A minibinder against the HopJ type III effector protein

The starting design is a 68-residue, three-helix minibinder set against the HopJ type III effector protein from Reinekea marina.

Target sequence: MALRICHLKTERPLPIIYFHWFSGKCRASLTIFIEIYKIMTLKELLAVLHTNPESLVFSQVLEAIDSDFEFTPSAFTNGKVHSQASENQGSCKVFAFANQAGLSQAHTLKLFAEHYTEVLENVNGTSHQNIRAFMKSGWKGISFEKKNVLVKK

Starting design: SELFEELADILREVLKRPSLKELLDMREEFRQIMRDILEEMGEEFSEERFDELYEEILEKRREADKNV

A model of the two together, with the target as the first chain:
């Protein structure tokens, strides 16, 4: 019978329920799964944003938002950059969250984490046009086609 | 094996969280994790199936990172 992981009813399902079934070698391996499986809460995200934003990872920012919100893909405008609902939805989600949370332009840029760092290291590059456009136009250039892009769960 | 596919599904979900750099750096560590679990359970571990799985995860991440 194959073992099923993550059937424990907790806020963050962990593979820990099967931990004691395995040898010490496998238990060490499973500890890595447990550490990666932890989702940062939205409160923790905002705290890290103000205290140590350089430690943020973009995928974890998105997961923290998804933990508290239902996201609906939307076309959106960001200065001179226009995106359809089929593209750039990681940026759409960050902008929708930051707008609802009342974050400054500076704090919003830090939510892009390693992608913002890449832009700063390549000032004349062409990657991440939504980050570059937001650096220029800020909140004045942002609009969403749809209402309710993020709805609190 | 069916256990491999169960672990693969868990890995696909868990590996949404690390950065691309971390995924690249930890590939051999995750290989060993899956090998250890499958061997403990008496199941076959296929290096080829793991490589296909990990390249799938990396490709999905590279595509997602283009949407930023």
């Amino acid at each position: 019978m194959a073992l099923r992981i993550c059937h424990l009813k907790t806020e963050r399902p962990l593979p820990i329920i099967y931990f004691h079934w395995f040898s010490g070698k496998c238990r060490a391996s499973l500890t890595i799964f447990i550490e990666i499986y932890k989702i940062m809460t939205l409160k923790e995200l905002l705290a890290v944003l103000h205290t140590n934003p350089e430690s943020l990872v973009f995928s974890q920012v998105l997961e923290a938002i998804d933990s508290d919100f239902e996201f609906t893909p939307s076309a959106f405008t960001n200065g001179k950059v226009h995106s359809q609902a089929s593209e750039n939805q990681g940026s759409c989600k960050v902008f929708a969250f930051a707008n609802q949370a009342g974050l400054s332009q500076a704090h919003t840029l830090k939510l892009f984490a390693e992608h913002y760092t890449e832009v700063l290291e390549n000032v004349n590059g062409t990657s991440h046009q939504n980050i570059r456009a937001f650096m220029k136009s800020g909140w004045k250039g942002i609009s969403f086609e749809k209402k309710n892009v993020l709805v609190k769960k | 094996s069916e256990l491999f596919e169960e672990l693969a599904d868990i890995l696909r979900e868990v590996l949404k969280r690390p950065s691309l750099k971390e995924l690249l750096d930890m590939r051999e560590e995750f290989r060993q994790i899956m090998r250890d679990i499958l061997e403990e359970m008496g199941e076959e571990f296929s290096e080829e199936r793991f490589d296909e799985l990990y390249e799938e995860i990396l490709e999905k991440r590279r595509e997602a990172d283009k949407n930023v």

The binder's first helix brings Lys16 and Arg17 to the target's Tyr37, Ser59 and Glu63 region, while its Val14 and Ile33 rest on target Phe33. Its terminal Val68 sits among the target's Phe58, Phe112 and His115. All structures and outcomes here come from comparing computed models, and none is measured. Each round alters the best design so far, called the reference.

The first round changes proline 18 to phenylalanine and isoleucine 33 to alanine. Pro18, in a loop, grazes target Val57 and Ser59, and Ile33, in the second helix, lies against target Phe33. The variant ranks better and becomes the reference. The binder shifts, bringing Phe18 to target Arg27 and Ala33 to target Leu30, and Lys16 takes over from Arg17 the salt bridge to target Glu63. A freer loop or a smaller helix residue may allow this reseating.

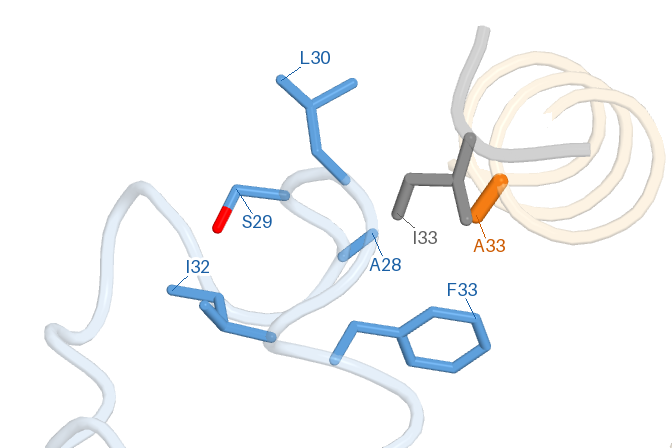
Isoleucine 33 to alanine near target Leu30 and Phe33, with the old side chain gray, the new one orange and target residues blue. The close-ups each come from a single predicted structure, whose polar contacts are dashed; the text counts only contacts that most of the models share.

Round two changes glutamate 13 to methionine. This first-helix glutamate leans on target Tyr37, close to target Glu63. The replacement comes out ahead in the prediction and is kept. In an adjusted pose, Met13 still meets the tyrosine, so the gain probably comes from removing repulsion between two acids while offering the ring a flexible, nonpolar partner.

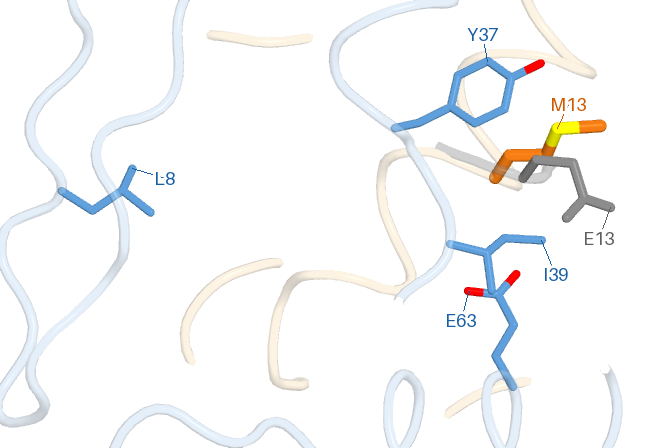
Glutamate 13 to methionine, with target Tyr37, Ile39 and Glu63.

Next come phenylalanine 18 to methionine and aspartate 65 to asparagine. Phe18 by now touches target Ile17, and Asp65, in the third helix, hydrogen-bonds to target His115. The pair ranks far worse and is dropped. The binder moves, Met18 only brushes target Val57 and Ser59, and Asn65 touches the histidine without the hydrogen bond. Losing either the aromatic packing or the carboxylate could be responsible.

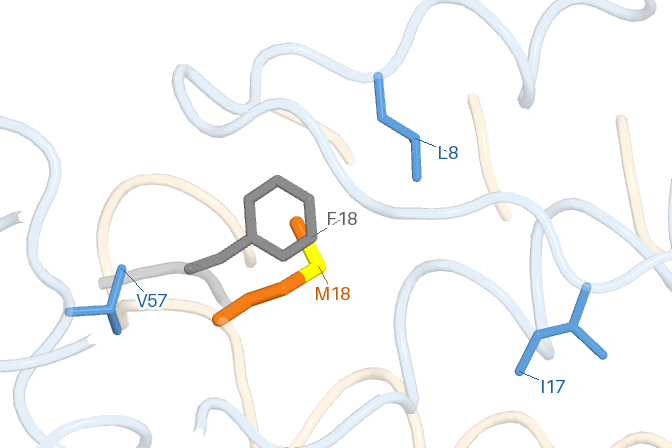
Phenylalanine 18 to methionine, with target Leu8, Ile17 and Val57.

Round four changes valine 14 to threonine and lysine 16 to isoleucine. Val14 lightly contacts target Phe33 and Tyr37, while Lys16 pairs with target Glu63 and bonds through its backbone to target Ser59. This variant falls far behind the reference in the prediction. It has no reliable placement, so its contacts cannot be read, although isoleucine cannot form the salt bridge and threonine adds polarity beside aromatic rings.

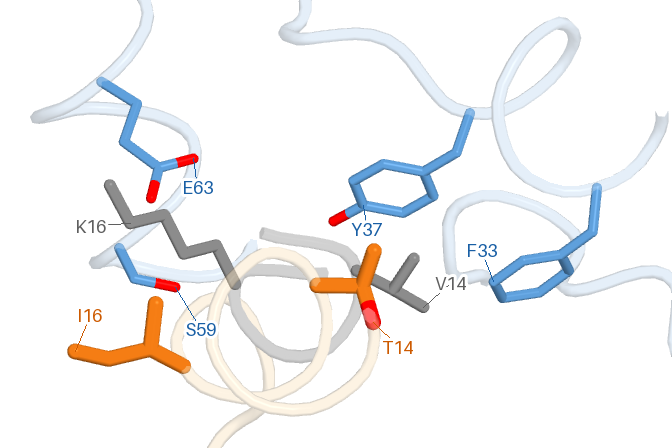
Valine 14 to threonine and lysine 16 to isoleucine, with target Phe33, Tyr37, Ser59 and Glu63.

In round five, phenylalanine 30 to histidine accompanies asparagine 67 to leucine. Phe30 has no lasting target contact, whereas Asn67 hydrogen-bonds along the target's backbone from Asn88 to Ser91. The result ranks far worse, and the reference stands. No dependable pose emerges. Leucine's inability to make side-chain hydrogen bonds is a plausible cause, but the histidine may contribute.

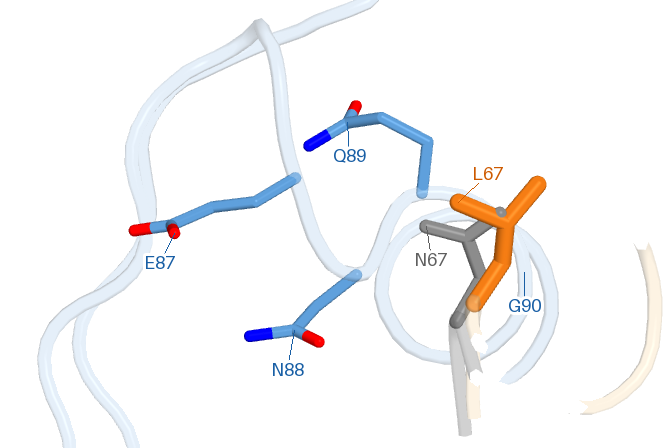
Asparagine 67 to leucine, beside target Asn88, Gln89 and Gly90.

Round six changes arginine 17 to glycine and arginine 61 to methionine. Arg17 hydrogen-bonds to the backbone of target Ile36, Tyr37 and Lys38, while Arg61, in the third helix, just reaches target Ser59. The variant ranks worse and is set aside. Gly17 makes only a backbone hydrogen bond to target Arg12, and Met61 finds no regular partner. The lost reach and hydrogen-bond donors of Arg17 are a likely cost.

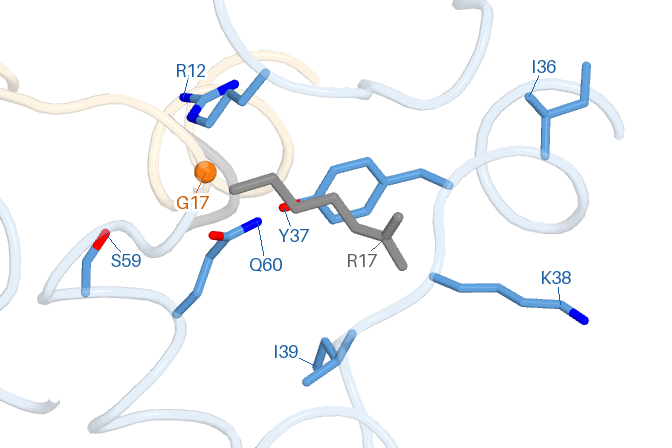
Arginine 17 to glycine, with target Arg12, Ile36, Tyr37 and Lys38.

Round seven combines methionine 13 to glutamine with arginine 17 to glutamate. Both original residues lie against target Tyr37. The combination comes out far behind in the prediction and is discarded. Its pose is uncertain, but glutamate cannot donate arginine's hydrogen bonds and may be repelled by target Glu63, while glutamine is a more polar neighbor for the ring.

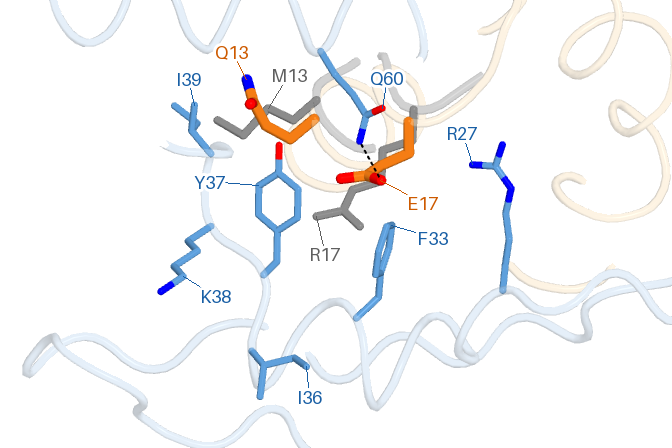
Methionine 13 to glutamine and arginine 17 to glutamate, with target Ile36, Tyr37, Lys38 and Gln60.

Round eight changes lysine 21 to threonine and arginine 61 to tyrosine. Lys21, in the second helix, has no consistent target partner, and Arg61 skims target Ser59. The design ranks far worse, cannot be placed reliably and is not kept. Such sparse contacts do not explain the loss.

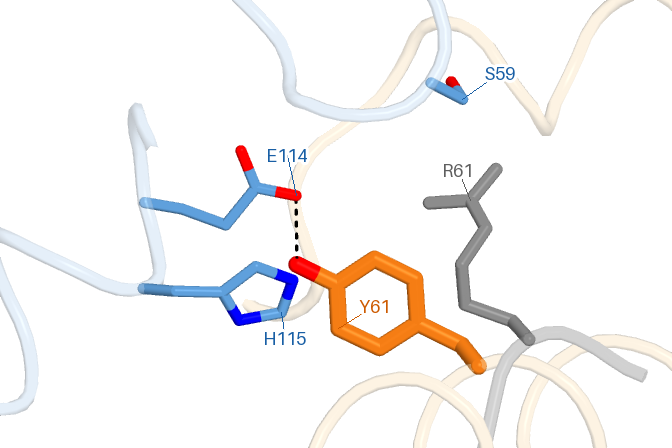
Arginine 61 to tyrosine, near target Ser59, Glu114 and His115.

Lysine 21 to tryptophan and phenylalanine 30 to isoleucine make up round nine. Neither original residue steadily touches the target. The prediction puts the variant far behind, with no trustworthy pose, and the reference remains. The contacts again offer no explanation, though an effect on the binder's own fold is possible.

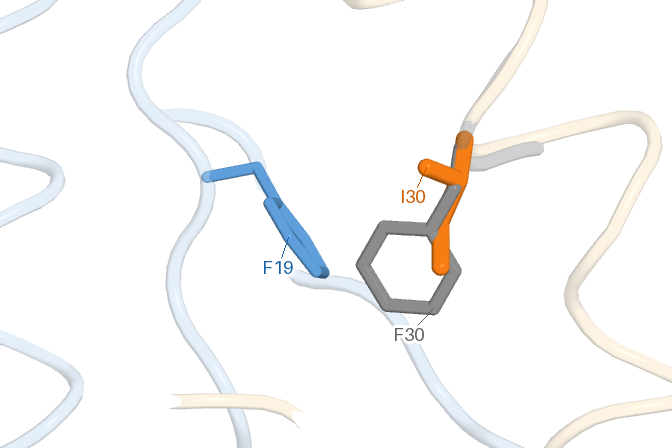
Phenylalanine 30 to isoleucine, overlaid on the reference pose near target Phe19.

Round ten changes lysine 16 to asparagine and isoleucine 37 to phenylalanine. Lys16 holds its salt bridge to target Glu63, while Ile37 makes no persistent contact. The two designs rank about level, and the reference is retained. In a shifted pose, Asn16 hydrogen-bonds to that glutamate and keeps the backbone bond to target Ser59, while Phe37 stays unengaged. A neutral donor can apparently stand in for the positive charge.

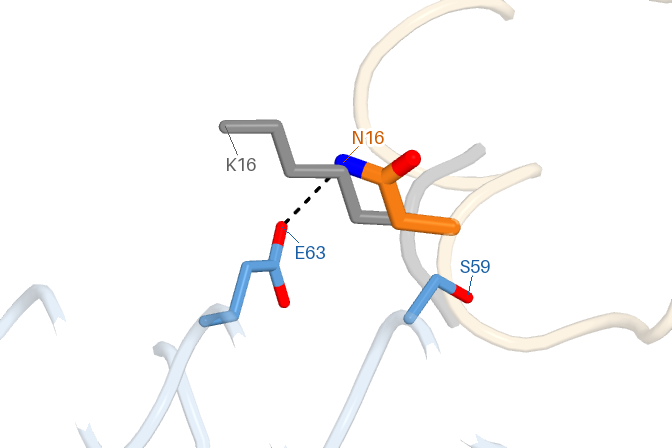
Lysine 16 to asparagine, with target Ser59 and Glu63.

Round eleven changes lysine 16 to glutamate and aspartate 65 to phenylalanine, altering the partners of target Glu63 and His115. This variant ranks far worse and is dropped. It finds no convincing pose. An acid facing target Glu63 would probably be repelled, and phenylalanine cannot reproduce aspartate's hydrogen bond.

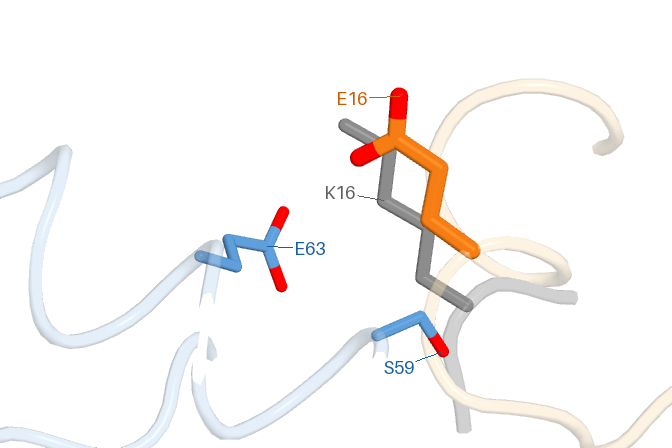
Lysine 16 to glutamate, overlaid on the reference pose beside target Ser59 and Glu63.

In round twelve, methionine 13 to tyrosine joins aspartate 65 to threonine. The original residues contact target Tyr37 and His115, respectively. The pair comes out far behind in the prediction, leaving the reference unchanged. As the binder moves, Tyr13 meets target Leu14 and Ile39, and Thr65 touches the histidine with no hydrogen bond. The bulkier ring may displace the first helix, or the aspartate may be missed.

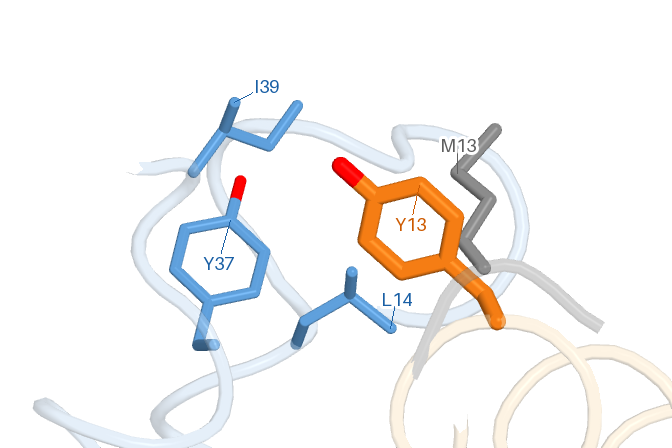
Methionine 13 to tyrosine, with target Leu14, Tyr37 and Ile39.

Round thirteen changes glutamate 22 to glutamine and valine 68 to phenylalanine. Glu22, in the second helix, forms a salt bridge with target Arg12, and Val68 occupies the pocket of target Phe58, Phe112, His115 and Ile131. The variant ranks better, and both replacements are carried forward. With the pose altered, Phe68 also presses against target His128 and bonds through its backbone to target Ser91, while Gln22 merely grazes target Val57. Fuller occupation of the pocket may outweigh the loss of the salt bridge and of hydrogen bonds from binder Asp65 and Asn67.

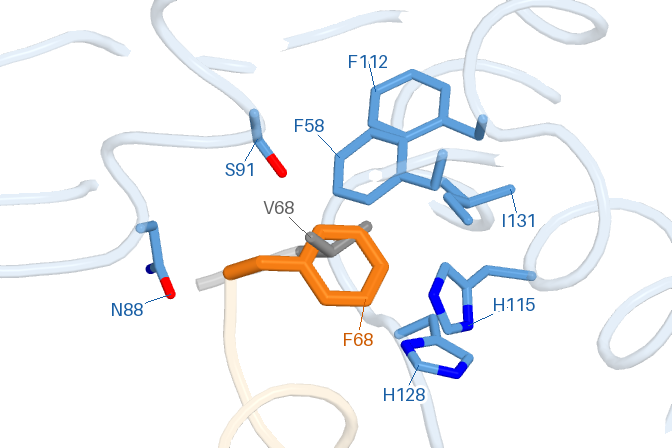
Valine 68 to phenylalanine, among target Phe58, Phe112, His115, His128 and Ile131.

Round fourteen changes phenylalanine 30 to lysine and phenylalanine 68 to methionine. Phe30 now rests on target Ile36, and Phe68 sits in the pocket. This design comes out ahead in the prediction and becomes the reference. Lys30 forms a salt bridge with target Glu35 and a hydrogen bond to the backbone of target Ile32, while Met68 preserves the pocket contacts. The binder resettles, bringing its Leu7, Ile10 and Val14 onto target Phe33, Leu14 and Ile34. The new charge pair may help, as may methionine's flexibility, but neither is tested alone.

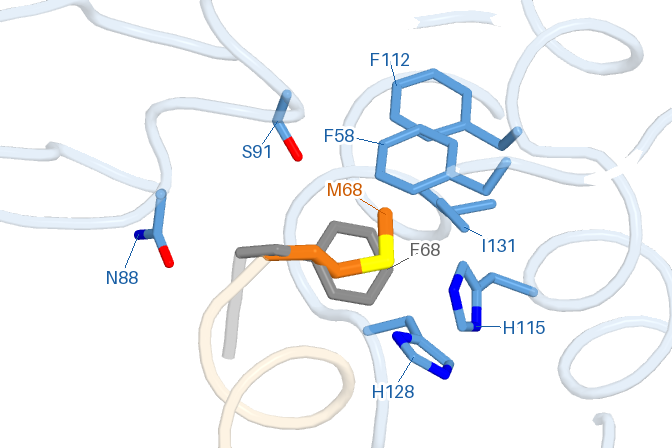
Phenylalanine 68 to methionine, with target Phe58, Ser91, Phe112 and His115.

Round fifteen pairs lysine 30 to histidine with arginine 61 to leucine. Lys30 engages target Glu35 and Ile32, and Arg61 now hydrogen-bonds to target Ser59. The result ranks far worse and is not adopted. In a changed pose, His30 only rests against target Ile32, and Leu61 has no stable contact. The loss of polar links at both sites probably matters, histidine being shorter than lysine and mostly uncharged.

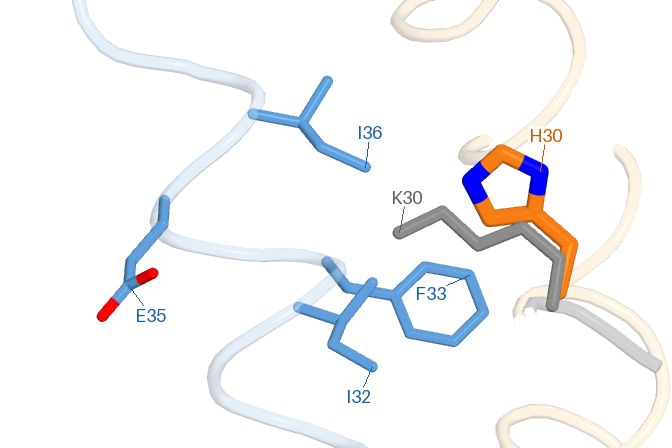
Lysine 30 to histidine, with target Ile32, Phe33, Glu35 and Ile36.

Round sixteen changes serine 19 to arginine and glutamate 40 to arginine. Ser19, in the loop, touches target Glu114, while Glu40, in the second helix, hydrogen-bonds to target Ser23 and lies against target Cys26. The prediction leaves this variant far behind, and the reference holds. No reliable pose is found. Arginine may crowd the loop site or disrupt the glutamate's bond.

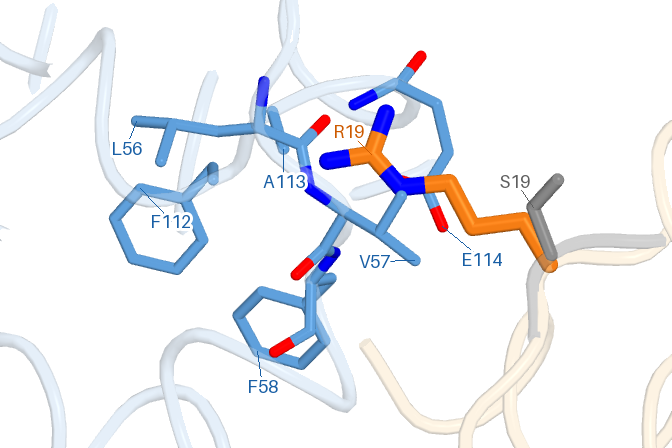
Serine 19 to arginine, overlaid on the reference pose near target Val57, Phe58 and Glu114.

The best design overall is that of round fourteen, which ranks far better than the start and has a confidently predicted interface. It carries the replacements that give Met13, Phe18, Gln22, Lys30, Ala33 and Met68.

Final design: SELFEELADILRMVLKRFSLKQLLDMREEKRQAMRDILEEMGEEFSEERFDELYEEILEKRREADKNM

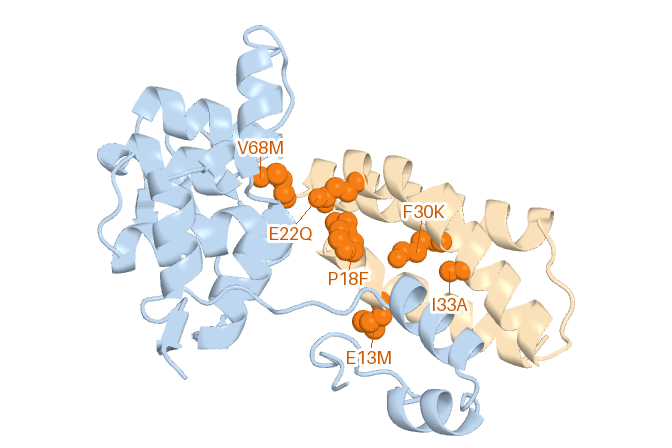
The final complex, with the target pale blue, the binder pale orange and side chains that differ from the start as orange spheres.

For this target, the predictions favor a binder that covers two largely nonpolar sites. Binder Leu7, Ile10, Leu11, Ala33, Met34 and Ile37 surround target Phe33, and a hydrophobic residue larger than valine at binder position 68, methionine or phenylalanine, fills the pocket by target Phe58 and Phe112. They also favor methionine over glutamate at binder position 13, the only replacement tested alone, and the better designs share phenylalanine at 18.

Around these sites, the favored binder answers the target's acids with hydrogen-bond donors: lysine or asparagine at 16 and arginine at 17 near target Glu63, and lysine at 30 opposite target Glu35. It also keeps its polar Ser19, Glu40, Arg61, Asp65 and Asn67. The predictions weigh against acids at binder positions 13, 16 and 17, against stripping away those polar contacts, and against assuming that a residue with little target contact is free to change. Since most replacements come in pairs, these preferences are firmer as a pattern than at any single position.